Substitutions in a minibinder against a PaaI family thioesterase

The target was a PaaI family thioesterase from a Euryarchaeota archaeon: MASPPGPLALENDPRNPCIGCGPDHPTGLRLAFRREGDIVTTTFVASGRFQGWPERLHSGILYLAMLETANWTVYGLRGRVGVPVRTGALDAKRWIATGETLVLRGRLTSSAVDSAKAEIEAADEQGNVVAMLERDYEFLGRDAFLKRMGYETVPAALADALPE

The starting design was a 68-residue minibinder: MSFREKAIRLIAEAQEALKGVPDPEKLREEAEYYETEVEGLTSPEFEDKNEGAVNALRRLIRRIKRAQ

All structures and binding outcomes described here were computed predictions, not measurements.

The first mutant, Y34M with N55S, was expected to be a much weaker binder than the starting design, which remained the reference, the best design so far. Y34 on binder helix 2 had rested on target L8, while N55 on helix 3 had hydrogen-bonded to the backbone of target R78 and touched G79. The mutant could not be placed reliably on the target, and neither substitution could be blamed alone.

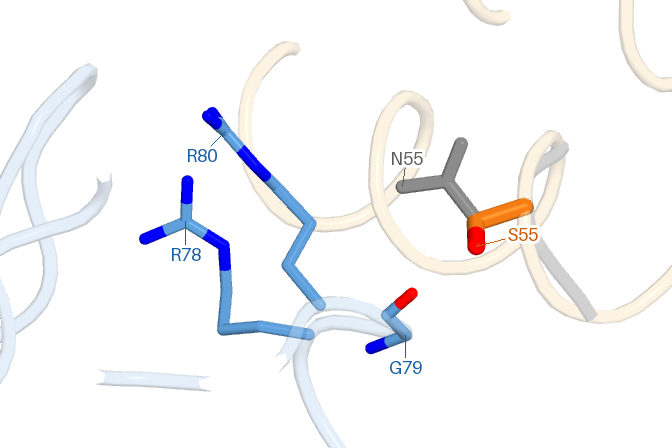
N55S overlaid on the earlier pose near target R78, G79 and R80, with the old side chain gray, the new one orange and target residues blue. The close-ups each come from a single predicted structure, whose polar contacts are dashed; the text goes by what most predictions agree on, which may be fewer bonds.

Combining E37V with E51H was predicted to be harmful. On helix 2, V37 touched target P5 but gave up the glutamate's salt bridge to R35. On helix 3, H51 only grazed target R78 and R80, both formerly paired with E51, and binder D48 also lost its bridge to R78. Removing acidic partners from these arginines probably explained the decline.

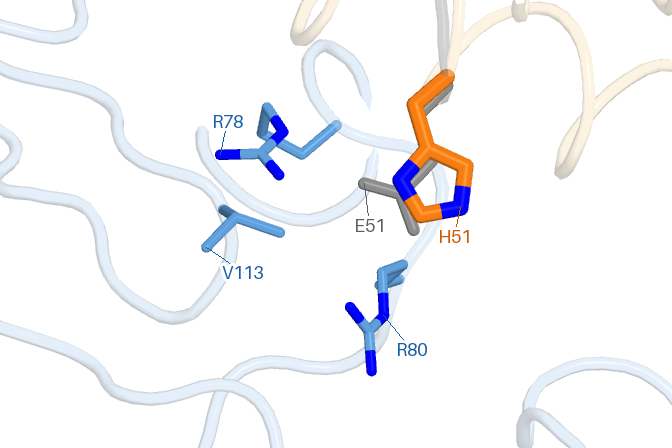
E51H beside target R78, R80 and V113.

The K49A and R59K mutant was far less likely to bind, by the model, and had no dependable pose. On helix 3, K49 had formed a salt bridge with target D38, while R59 had lain against target Y75 and D160 and hydrogen-bonded to Y75 and the G79 backbone. Alanine cannot pair with an acid, and lysine may not have reproduced arginine's spread of hydrogen bonds.

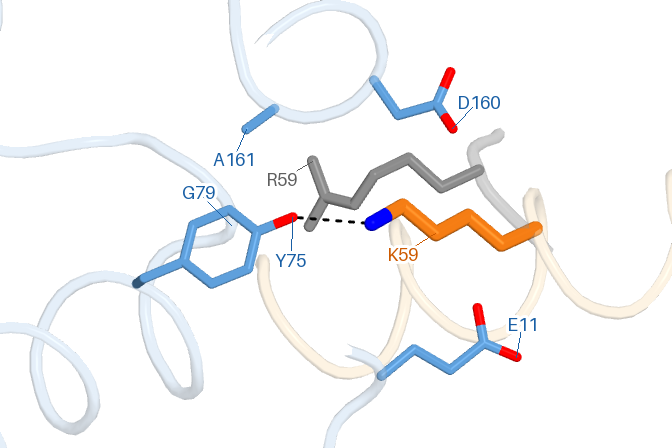
R59K among target E11, Y75, G79, D160 and A161.

N55Y alone was computed to be favorable, and this mutant became the reference. The asparagine's hydrogen bond to the target R78 backbone disappeared, but the tyrosine kept contact with target G79 and extended it to R80 and P163. A broad ring against these loops apparently outweighed the lost bond.

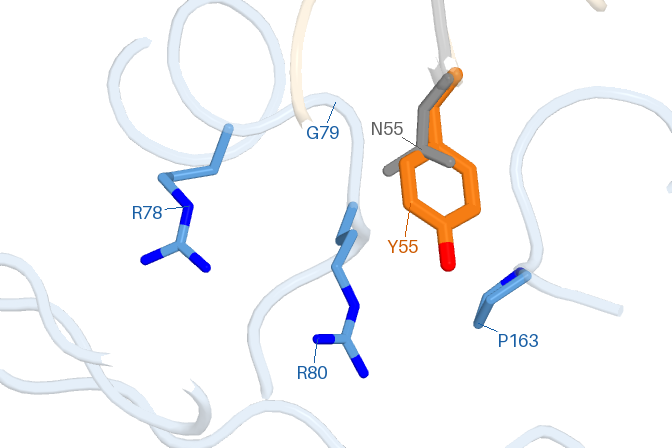
N55Y with target R78, G79, R80 and P163.

Y33H, on helix 2, was predicted to be very harmful. The tyrosine had nestled against target P5, L8 and R35 and hydrogen-bonded to R35 and the G37 backbone. No trustworthy complex emerged with histidine, whose shorter ring perhaps could not supply both the packing and the reach of the hydroxyl.

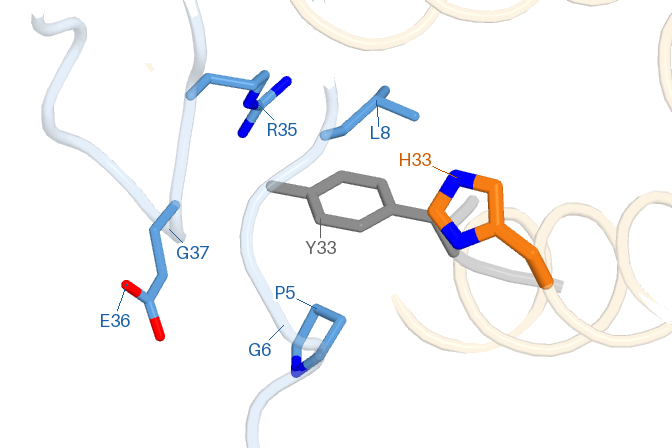
Y33H overlaid on the earlier pose near target P5, L8, R35 and G37.

Together, Y55A, R62F and R66I were computed to be strongly unfavorable, and the binder's position became uncertain. The substitutions removed the ring lying on target G79, R80 and P163, along with the helix 3 arginines that formed salt bridges to target D160. Lost packing, lost charge pairing or both could have been responsible.

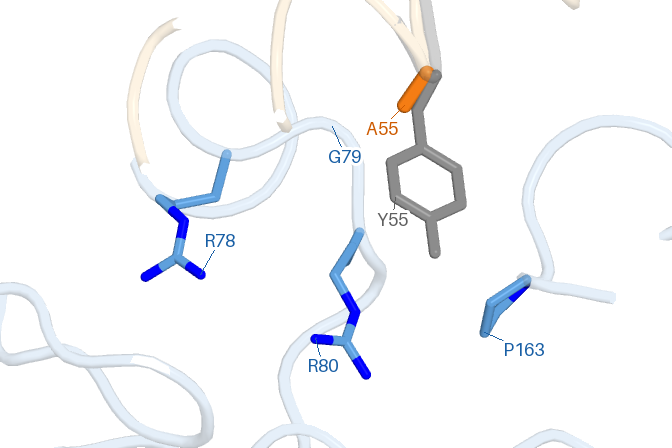
Y55A superimposed on the earlier pose beside target R78, G79, R80 and P163.

With K49H, the design was expected to be a much weaker binder. Lysine had formed a salt bridge to target D38, which the shorter, mostly neutral histidine scarcely reached. As the only substitution, it suggested that this charge pair mattered considerably.

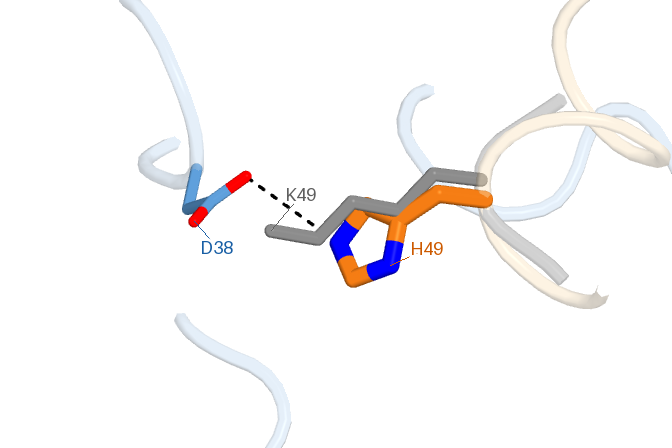
K49H next to target D38.

G52W made binding far less likely, by the model. This helix 3 glycine had only brushed target L77, R78 and G79, yet the tryptophan mutant found no convincing placement. The sparse contact may have marked a close approach with little room for a side chain.

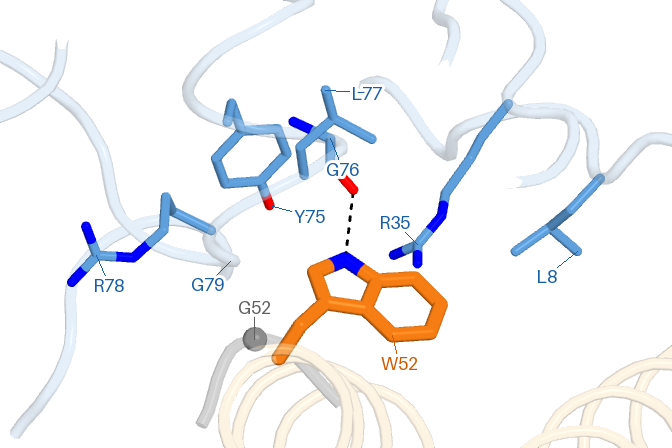
G52W with target L8, R35 and Y75 through G79.

The mutant carrying Y55Q, R62Y and R63Y was expected to bind much more weakly. In the reference, Y55 had covered target G79, R80 and P163, while binder R62 and R63 had formed salt bridges with target D160 and E11, respectively. The new pose was unreliable, but glutamine lacks the ring and tyrosines lack the charge that those contacts seemed to need.

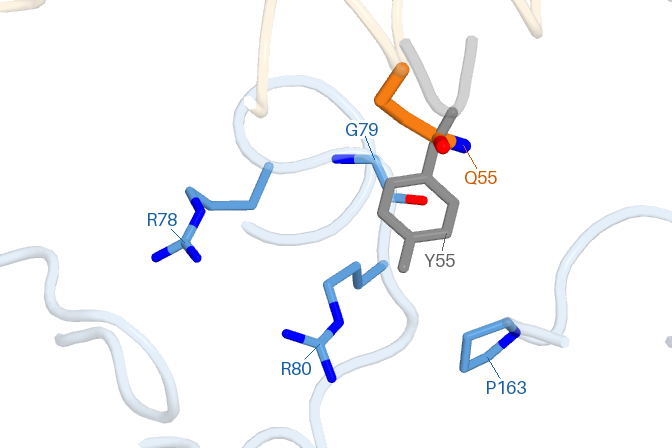
Y55Q laid over the earlier pose near target R78, G79, R80 and P163.

E29Y with K65R was predicted to be helpful, and both joined Y55 in the new reference. On helix 2, E29 had made no lasting contact, whereas Y29 lay against target P7 and L8 and hydrogen-bonded to the P7 backbone. Binder T36 also gained contact with target P4. Position 65 on helix 3 engaged the target in neither form, so the tyrosine was the likelier contributor, although it was not tested alone.

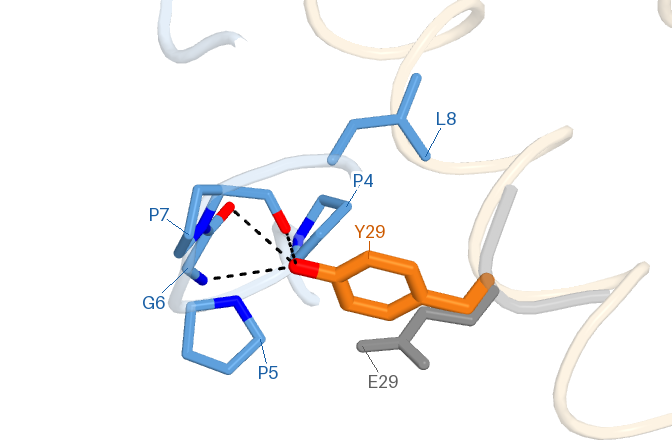
E29Y alongside target P4, P5, G6, P7 and L8.

Pairing Y29R with the reversion Y55N was computed to be highly unfavorable. It stripped one ring from target P7 and L8 and another from target G79 and R80, leaving no well-defined complex. This was consistent with aromatic packing being useful at these loops, without separating the two positions.

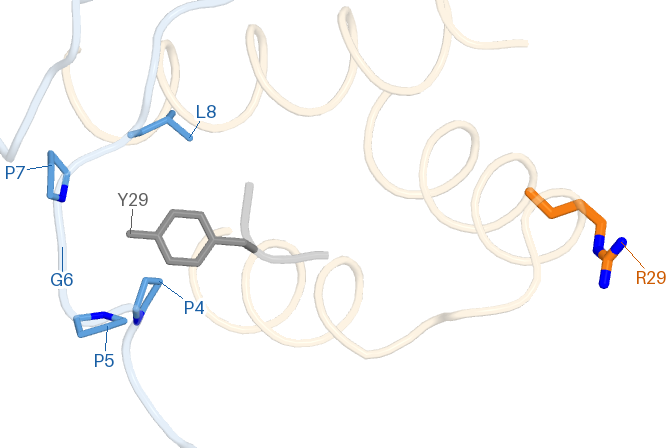
Y29R overlaid on the earlier pose along target P4 through L8.

K49Q and Y55D together were predicted to be very harmful, and the binding arrangement was unresolved. Glutamine removed the charge that had paired with target D38, and aspartate removed the ring on target G79 and R80. Any attraction between the new acid and nearby target arginines apparently did not compensate.

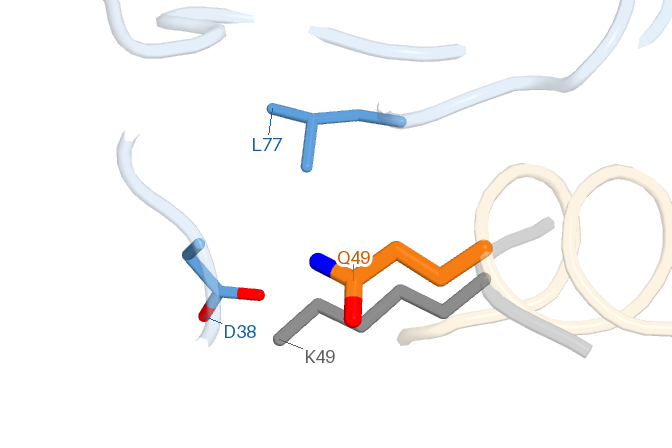
K49Q superimposed on the earlier pose near target D38 and L77.

The S2P, K6E and E39K mutant was expected to be a stronger binder and became the reference. Binder positions 2 and 6 on helix 1 and 39 on helix 2 had no persistent target contact before or after, so contacts did not explain the gain. An effect on the binder's own helices or charge distribution was possible.

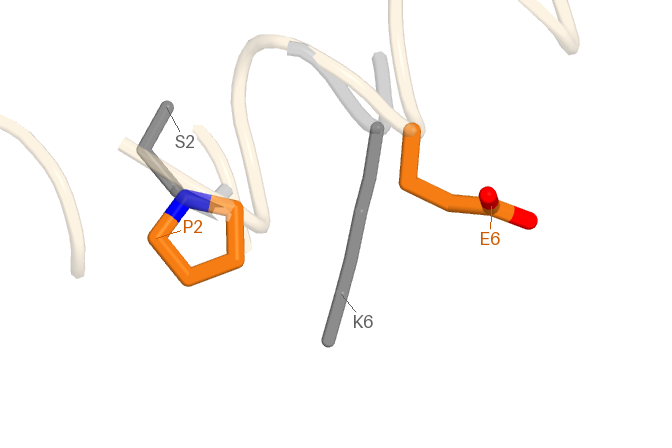
S2P and K6E, with no target residue near enough to be drawn.

Y34L, D48T and G52R jointly left the design far less likely to bind, by the model. L34 only skimmed target L8 and R35, where tyrosine had packed against L8, and T48 stayed on target R78 but lost the aspartate's hydrogen bond to S111. R52 reached target L77 and R78 and paired with D38, but pressed against the like-charged R35. Binder Y29 also lost its packing on target P7 and L8 and a bond to the G6 backbone. The new salt bridge seemingly could not offset these disruptions.

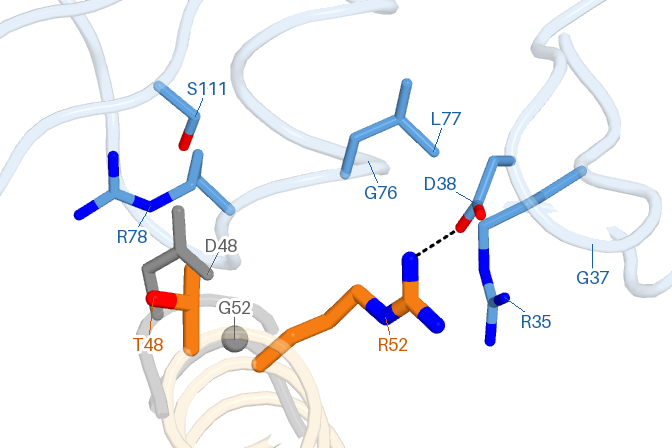
G52R and D48T among target R35, D38, L77, R78 and S111.

On its own, G52H was computed to be strongly unfavorable. Unlike glycine, histidine packed against target L77, R78 and G79 and hydrogen-bonded to R35 and the G79 backbone. However, binder Y33 lost its bond to target R35, and binder D48 its packing on target R78. Although binder E37 no longer sat near the like-charged target D38, added bulk appeared to displace better contacts than it made, a reading compatible with the tryptophan and arginine mutants.

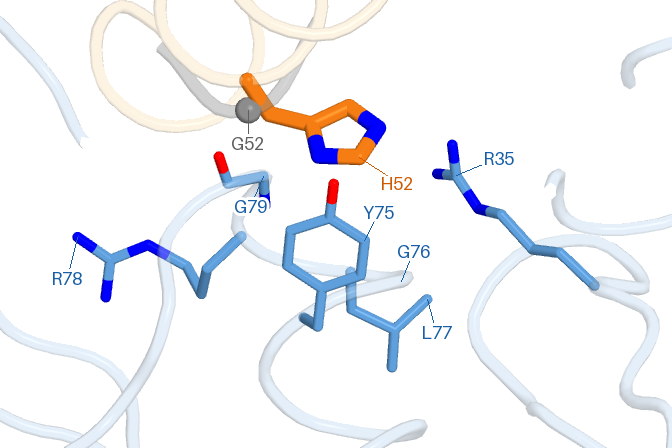
G52H with target R35 and Y75 through G79.

Y33F combined with L41K was predicted to be severely harmful. The binder shifted, and F33 retained none of the tyrosine's contacts with target P4, L8, R35 and G37. K41, in a binder loop, gave up the leucine's contact with target M1, and binder D48 lost its bond to target S111. Alongside Y33H, this suggested a need for both the ring and the hydroxyl of tyrosine, though L41K may have contributed.

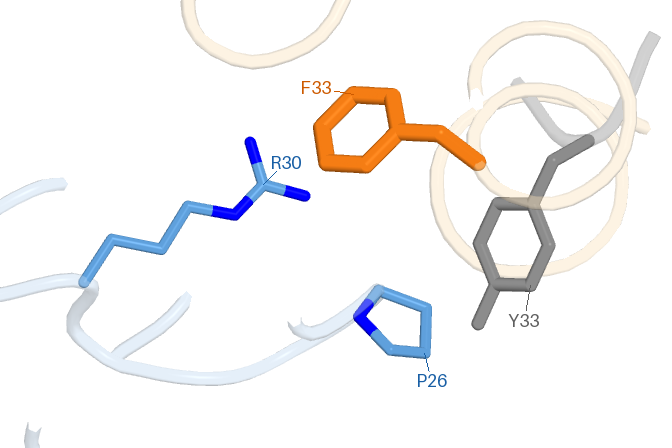
Y33F with target P26 and R30, the old binder overlaid on the new pose.

The T36M and G40Y mutant was expected to be a far weaker binder. Its pose moved, with M36 meeting target L8 instead of the threonine's partners P4 and P5, and Y40 reaching target P5 from a previously unengaged position. The larger helix 2 side chains may have upset the fit along this proline-rich loop.

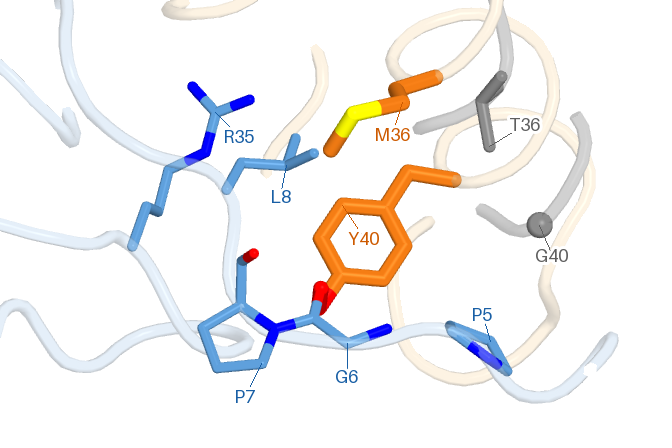
T36M and G40Y near target P5 through L8 and R35, the old binder overlaid on the new pose.

For K49R with Y55E, binding was much less likely by the model, which gave no credible placement. Arginine preserved the charge that had paired with target D38 but changed its shape, while glutamate removed the ring from target G79 and R80. Whether arginine alone would have been tolerated remained unknown.

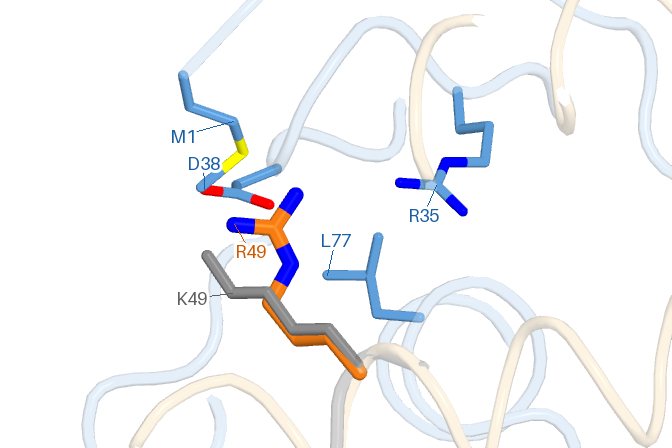
K49R laid over the earlier pose with target M1, R35, D38 and L77.

T36F with K49V was computed to be very unfavorable, and the complex was poorly defined. Valine could not replace the lysine's salt bridge to target D38, and phenylalanine may have crowded target P4 and P5, where threonine had fitted. Their separate effects could not be distinguished.

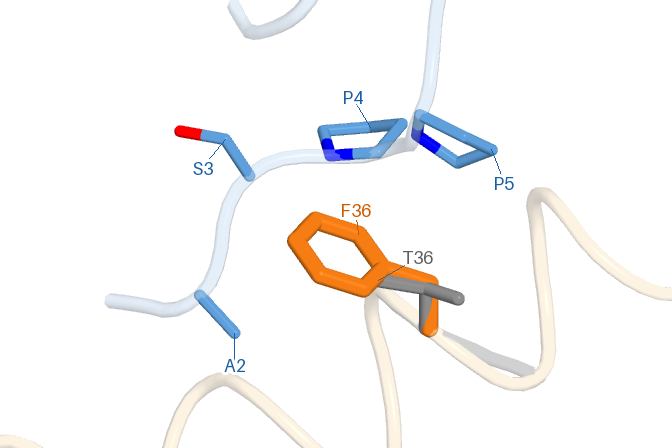
T36F overlaid on the earlier pose beside target A2, S3, P4 and P5.

The best design overall carried S2P, K6E, E29Y, E39K, N55Y and K65R. It was expected to be a much stronger binder than the starting design, and its interface was modelled with confidence.

Its sequence was: MPFREEAIRLIAEAQEALKGVPDPEKLRYEAEYYETEVKGLTSPEFEDKNEGAVYALRRLIRRIRRAQ

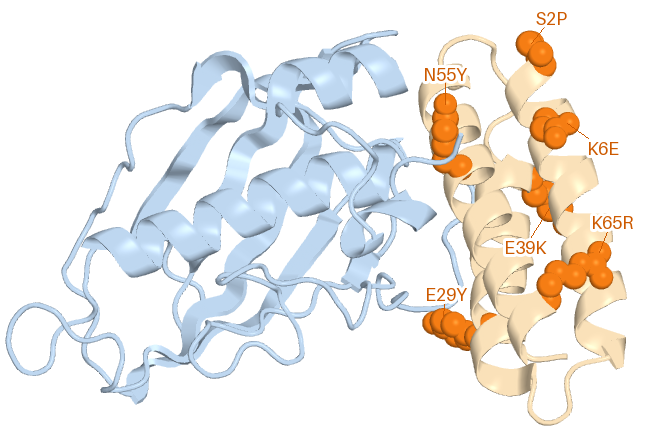
The whole final complex, with the target pale blue, the binder pale orange and side chains differing from the start as orange spheres.

Taken together, the predictions favored tyrosines against the target's loops: binder Y29 on target P7 and L8, binder Y55 on target G79 and R80, and binder Y33 packing on target P4 and L8 while hydrogen-bonding to R35 and G37. Around them, the favored design kept complementary charges, with binder K49 facing target D38, binder E37 and E51 facing target R35, R78 and R80, and binder R62, R63 and R66 facing target D160 and E11. It also retained binder R59 against target Y75 and G79, and binder D48 against target R78 and S111. Single substitutions supported Y33, K49, G52 and Y55 most directly, while the other preferences rested on combined changes. The predictions argued against neutralizing the salt bridges, replacing the tyrosines, adding bulk at binder position 52 and, less certainly, enlarging positions 36 and 40, even where a larger side chain made new contacts.